Q: The target is a transthyretin/hydroxyisourate hydrolase domain-containing protein from Pseudomonadota: MPIISSHILDSVNGCHAAGIRVACSRLQPSGDREKVTDTQADESGRITITVDTTQDAQGTRYELVFFTREYFSQRPDNDHTKPTSPVNESVVHLDLSSVSERCHVPMMISPHSYSLWWSGGNH

The starting binder is a nanobody: QVQLQESGGGLVQAGGSLRLSCAVSGSISNIIRMDWYRQAPGKQRELVASLIFGGITIYADSVKGRFTITRDNAKNTVYLQMNSLKPEDTAVYYCHAVWLDLSEDLDFILYWGQGTQVTVSS

The predicted pose of the binder on its target:
Amino acid sequence: MPIISSHILDSVNGCHAAGIRVACSRLQPSGDREKVTDTQADESGRITITVDTTQDAQGTRYELVFFTREYFSQRPDNDHTKPTSPVNESVVHLDLSSVSERCHVPMMISPHSYSLWWSGGNH
Amino acid sequence: QVQLQESGGGLVQAGGSLRLSCAVSGSISNIIRMDWYRQAPGKQRELVASLIFGGITIYADSVKGRFTITRDNAKNTVYLQMNSLKPEDTAVYYCHAVWLDLSEDLDFILYWGQGTQVTVSS
Repeated sequence: MPIISSHILDSVNGCHAAGIRVACSRLQPSGDREKVTDTQADESGRITITVDTTQDAQGTRYELVFFTREYFSQRPDNDHTKPTSPVNESVVHLDLSSVSERCHVPMMISPHSYSLWWSGGNH
Repeated sequence: QVQLQESGGGLVQAGGSLRLSCAVSGSISNIIRMDWYRQAPGKQRELVASLIFGGITIYADSVKGRFTITRDNAKNTVYLQMNSLKPEDTAVYYCHAVWLDLSEDLDFILYWGQGTQVTVSS
């Protein structure tokens, strides 16, 4: 069962984005959607989501939603990040069909931008 | 490992200038972003300036046009030139680096200097 993991960095405050909410959904090619999980990053800004792909139809995708505006709105330094930003959420769609063990998608976030990377492998 | 050492802080009169230096040592090739943060007494730490991989610079609105972040690759040093200083610029200034571990799972490792005091008198 492949693992989706991330490490989210708050580039405004120079810290891990502890507690940022992340939701994962399975998107069937038919258009059906199934929530896999709705979780929060730990104190190190990390998430780990184990997915069961054994019943997936060809063309199944996984959607990660990072609730970036919510995260910044709750920060103690919010005076510079008050919710005037139109970027509400950061969303990525993943194809796990070639993933054997882990898909790691770390993210650096601010109210104005985000950067995403990916890596994988047997670790 | 990366080590960061700030210098150049001190006392200056309003309207004056200072240049802060951050000497960078260790495994520097994986640094993707260098920043200056500041923290005034009783306030939260705030981003002042960033130098991002590829040469993009970002500044807080409160310092835009007065402060300039630069890098001297030959000396492995990042500078913050601070001009037209105001009493509200009084803070401890921290050098900060984001290091990307490309040999593992693309993780961010954060490095902080110990800080240098800047005091702007009226």

Where do they meet?

A: Numbering each chain sequentially, the site includes the target's strand residues His7 to Leu9, Gly14 to His16, Arg46, Arg102 and His104, and loop residues such as Ser11, Pro106, Trp117 and Ser119 to His123. All structures and effects here are computed, not measured. Each candidate is compared with the template, the best design so far.

Q: In which direction does D107M push binding?

A: Downward, by prediction. The binder's Asp107, in CDR3, forms a salt bridge with target Arg46 and a hydrogen bond to target His7. Uncharged methionine is a poor partner for either, and the candidate cannot be confidently placed on the target.

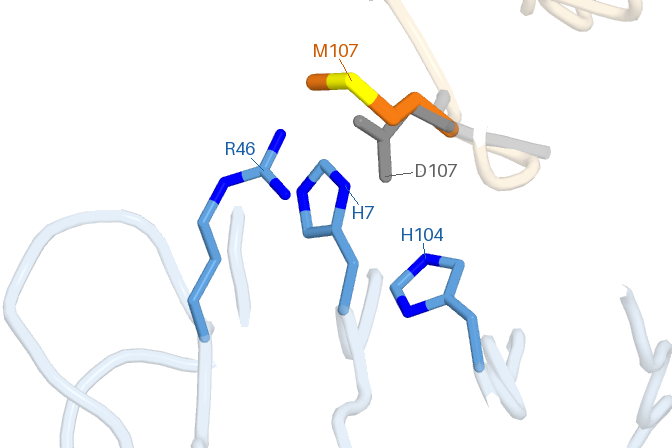
D107M overlaid on the template's pose near target His7, Arg46 and His104, with the old side chain gray, the new one orange and target residues blue. Only one of the repeated predictions is pictured each time, with dashes for its possible hydrogen bonds; the discussion ignores those that don't recur across predictions.

Q: Does F108L weaken or strengthen binding?

A: It is predicted to weaken it. The binder's Phe108, also in CDR3, rests against target Leu9, Pro106, Met107, Met108 and Trp117. Leucine leaves the pose uncertain, perhaps because it is too small to cover that hydrophobic patch.

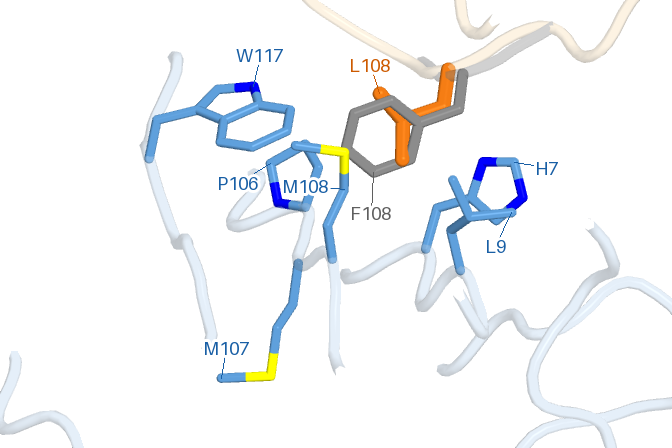
F108L beside target Leu9, Pro106, Met107, Met108 and Trp117.

Q: Which way does binding change for D107Q?

A: Predicted binding deteriorates, and no reliable pose emerges. Glutamine can hydrogen-bond, but it is longer than aspartate and has no charge to offer target Arg46.

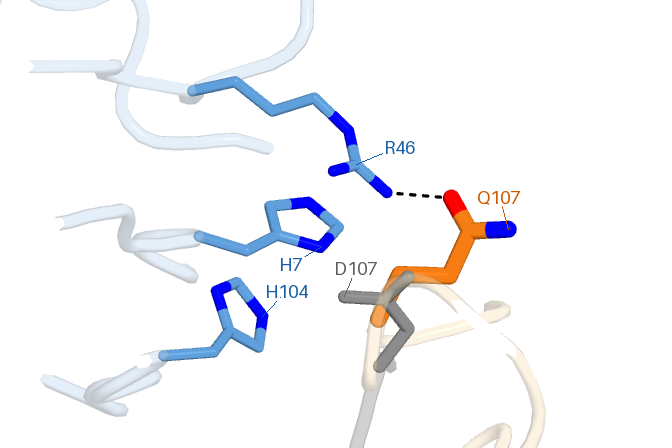
D107Q beside target His7, Arg46 and His104.

Q: Is D105M/D107Q a gain-of-binding candidate?

A: No, it is expected to lose binding. The binder's Asp105 forms another CDR3 salt bridge, with target Arg102, so both ion pairs go and the placement is doubtful. D107Q already loses alone, which leaves the effect of D105M unknown.

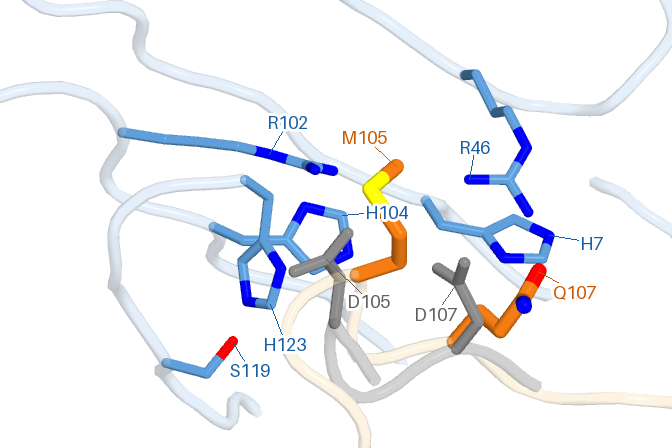
D105M/D107Q overlaid on the template's pose near target His7, Arg46, Arg102 and His104.

Q: Would L110R bind more weakly than the template, or more strongly?

A: More weakly, the prediction says. The binder's Leu110, late in CDR3, lies against target Leu9 and Cys15. Arginine gives no dependable pose, plausibly because a charge sits badly on that nonpolar surface.

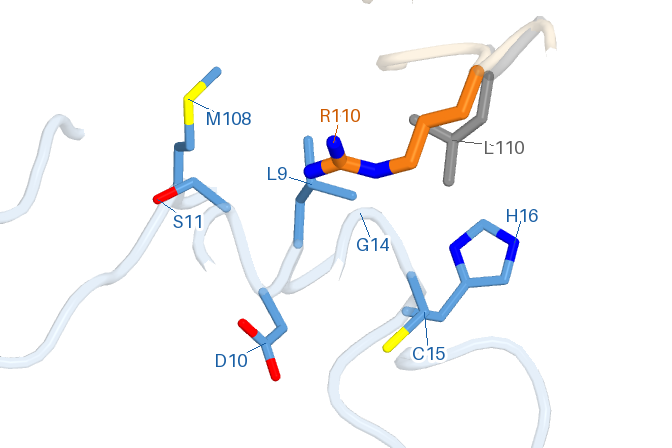
L110R overlaid on the template's pose near target Leu9, Gly14, Cys15 and His16.

Q: In which direction does D107N move binding?

A: The computed direction is down, with the pose unresolved. Asparagine nearly matches aspartate in shape, so this is the clearest sign that the negative charge facing target Arg46 matters.

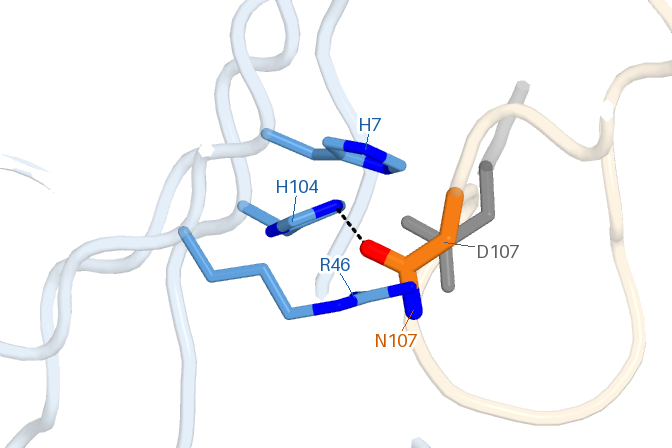
D107N beside target His7, Arg46 and His104.

Q: If I introduce D107F/F108M, does binding go down?

A: Yes, it is predicted to drop. The binder loses the charge paired with target Arg46 and swaps the ring lying on the hydrophobic patch for a flexible chain. Either could explain the unsettled pose.

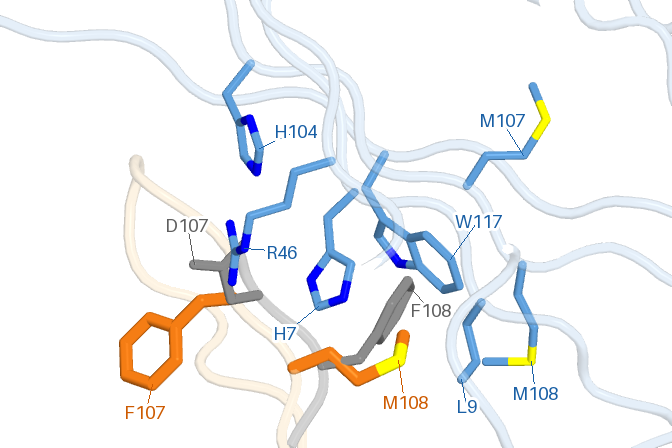
D107F/F108M overlaid on the template's pose near target His7, Leu9, Arg46 and Trp117.

Q: Does R33E/D107H strengthen or weaken binding?

A: It weakens modelled binding, and no convincing pose remains. The binder's Arg33, in CDR1, hydrogen-bonds to the backbone of target Ser11. Glutamate reverses its charge, while histidine cannot replace the salt bridge to target Arg46. Their separate costs are unknown.

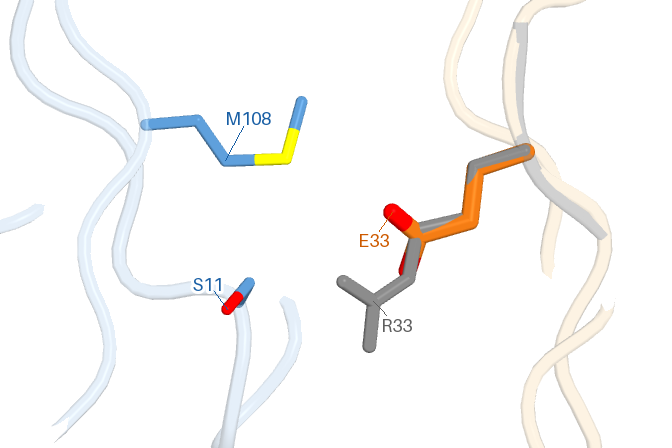
The R33E substitution beside target Ser11 and Met108.

Q: Which way does binding change for L100I/L106G?

A: Predicted binding improves, and this becomes the template. In CDR3, Leu100 has no consistent contact, whereas Ile100 touches target Trp117. The binder's Leu106 leans on target Pro106, Trp118 and Ser119; Gly106 instead hydrogen-bonds through its backbone to target Trp117 and Ser119. Glycine may let the loop settle closer, though neither substitution is tested alone.

Elsewhere, the binder's Asp107 gains contact with target His104, and framework Leu47 forms a backbone hydrogen bond with target Val12. The binder's Phe108 trades target Met108 for Ile8, and its Asp105 stops packing against target Arg102 but keeps the salt bridge.

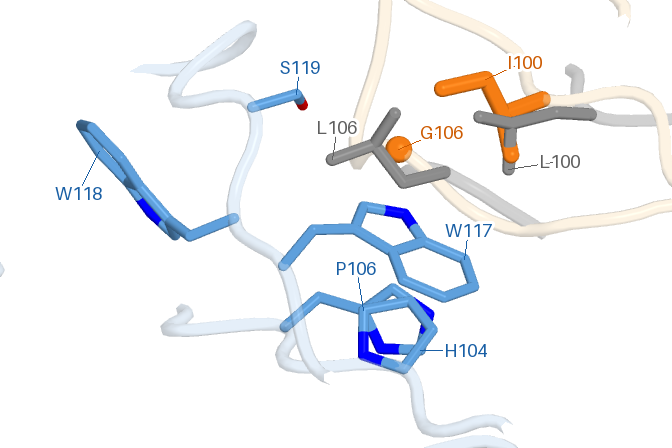
L100I/L106G beside target Pro106, Trp117, Trp118 and Ser119.

Q: Should D105G/L110F be considered a gain of binding?

A: No, the prediction is a loss, with an uncertain pose. Glycine removes the binder's salt bridge to target Arg102 and its contact with target His104. Phenylalanine may also be too bulky against target Leu9 and Cys15.

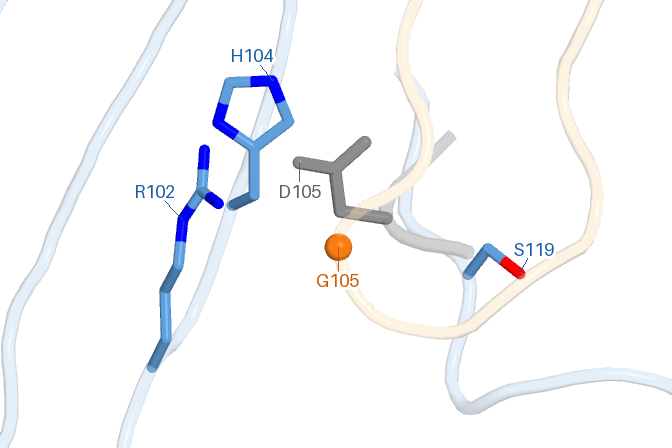
The D105G substitution beside target Arg102, His104 and Ser119.

Q: Would L102S/L110F bind more strongly or more weakly?

A: Far more weakly, by prediction, and it cannot be placed reliably. The binder's Leu102, in CDR3, only grazes target Ser119, so its contacts hardly explain so large a fall. L110F again alters the packing against target Leu9 and Cys15, but is never tested alone.

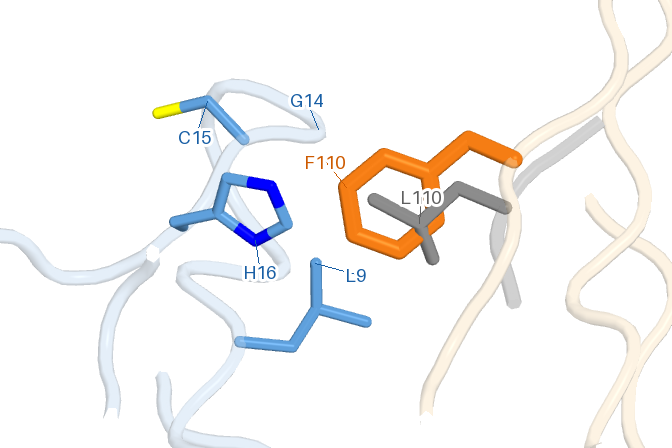
The L110F substitution beside target Leu9, Gly14, Cys15 and His16.

Q: Where does W99S/D105G push binding?

A: Downward in the model, again without a trustworthy pose. The salt bridge to target Arg102 is removed. The binder's Trp99 has no regular target contact but might support the shape of CDR3, so either substitution could contribute.

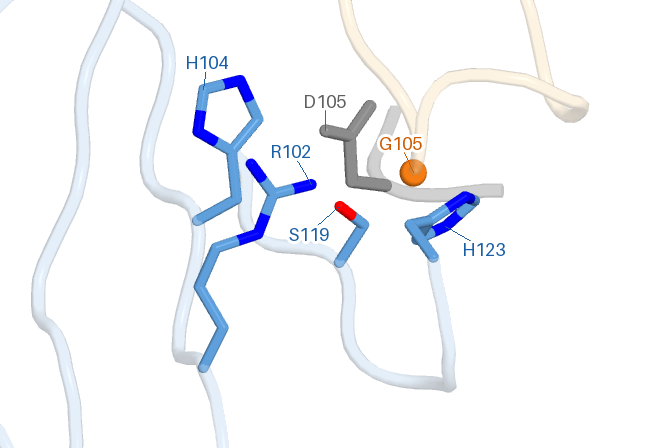
The D105G substitution beside target Arg102, His104, Ser119 and His123.

Q: If I introduce E104V, does binding go down?

A: No, predicted binding rises sharply, and this becomes the template. The binder's Glu104, in CDR3, only brushes target Gly121 and Asn122, while Val104 makes a backbone-to-backbone hydrogen bond with that glycine. Since the side chain does not make the bond, valine probably helps indirectly, by favoring an extended backbone or removing an unpaired charge.

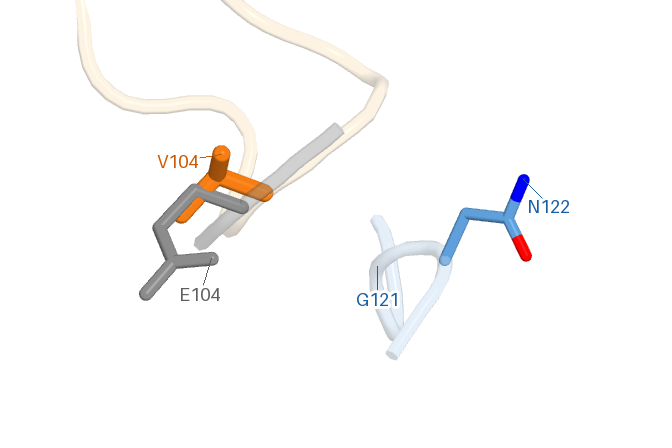
E104V beside target Gly121 and Asn122.

Q: Does L102I/S103H weaken or strengthen binding?

A: It is expected to weaken it greatly. In this template, the binder's Leu102 hydrogen-bonds through its backbone to target Ser119, which its Ser103 touches lightly. Neither replacement holds a lasting contact. Isoleucine's branching or histidine's bulk may shift this stretch of CDR3.

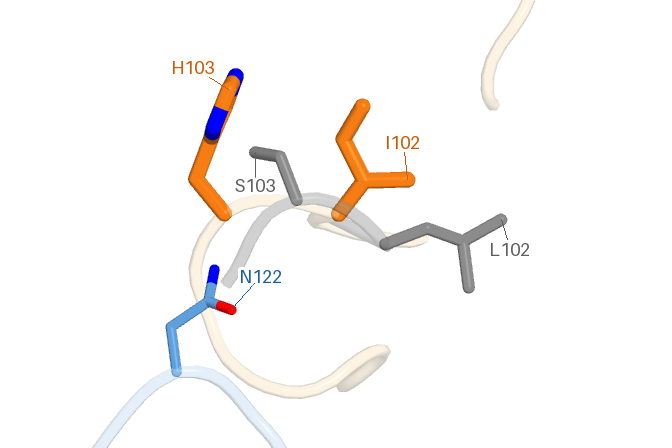
L102I/S103H near target Asn122, with the old binder overlaid on the new pose.

Q: Which way does binding change for F108S?

A: Predicted binding deteriorates badly. The binder's Phe108 now packs against target His7, Ile8, Leu9, Pro106 and Trp117. Small, polar serine presumably leaves that surface uncovered, and no credible pose survives.

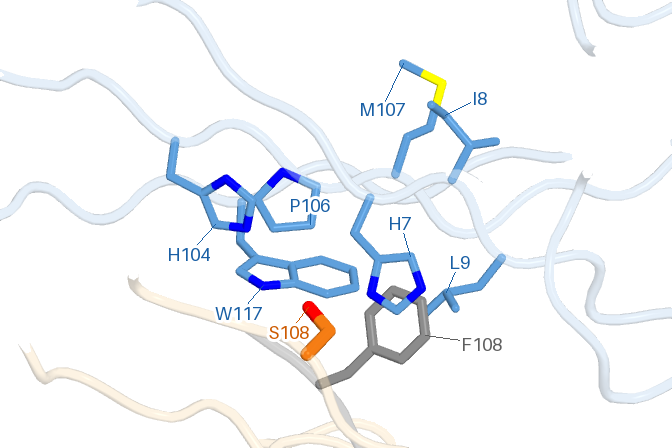
F108S beside target His7, Ile8, Leu9, Pro106 and Trp117.

Q: Which design is best overall?

A: The one carrying L100I/E104V/L106G: QVQLQESGGGLVQAGGSLRLSCAVSGSISNIIRMDWYRQAPGKQRELVASLIFGGITIYADSVKGRFTITRDNAKNTVYLQMNSLKPEDTAVYYCHAVWIDLSVDGDFILYWGQGTQVTVSS

Its predicted binding is far better than the starting design's, though confidence in the interface is only moderate.

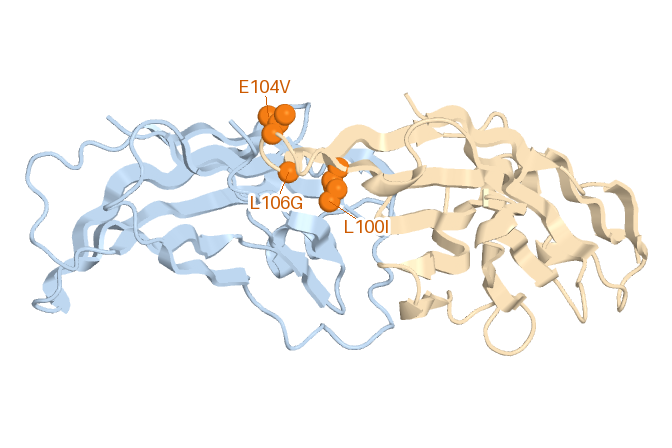
The final complex, with the target pale blue, the binder pale orange and side chains that differ from the start as orange spheres.

Q: What does this target want from a binder?

A: The predictions favor a CDR3 with aspartate at 107, facing target Arg46, His7 and His104, beside phenylalanine at 108 on the hydrophobic patch. They favor keeping the binder's Leu110 against target Leu9 and Cys15 and, on evidence from paired substitutions only, its Asp105 against target Arg102.

They also favor backbone hydrogen bonds from the binder's Leu102, Val104 and Gly106 to target Ser119, Gly121 and Trp117 respectively. Gly106 arrives together with Ile100, which has no steady contact in the final model. Framework Tyr37 and Trp112 touch target Gly14, but go untested.

The predictions disfavor neutralizing the binder's Asp107, shrinking its Phe108 or putting arginine at 110, and they urge caution over substitutions at 102 and 103.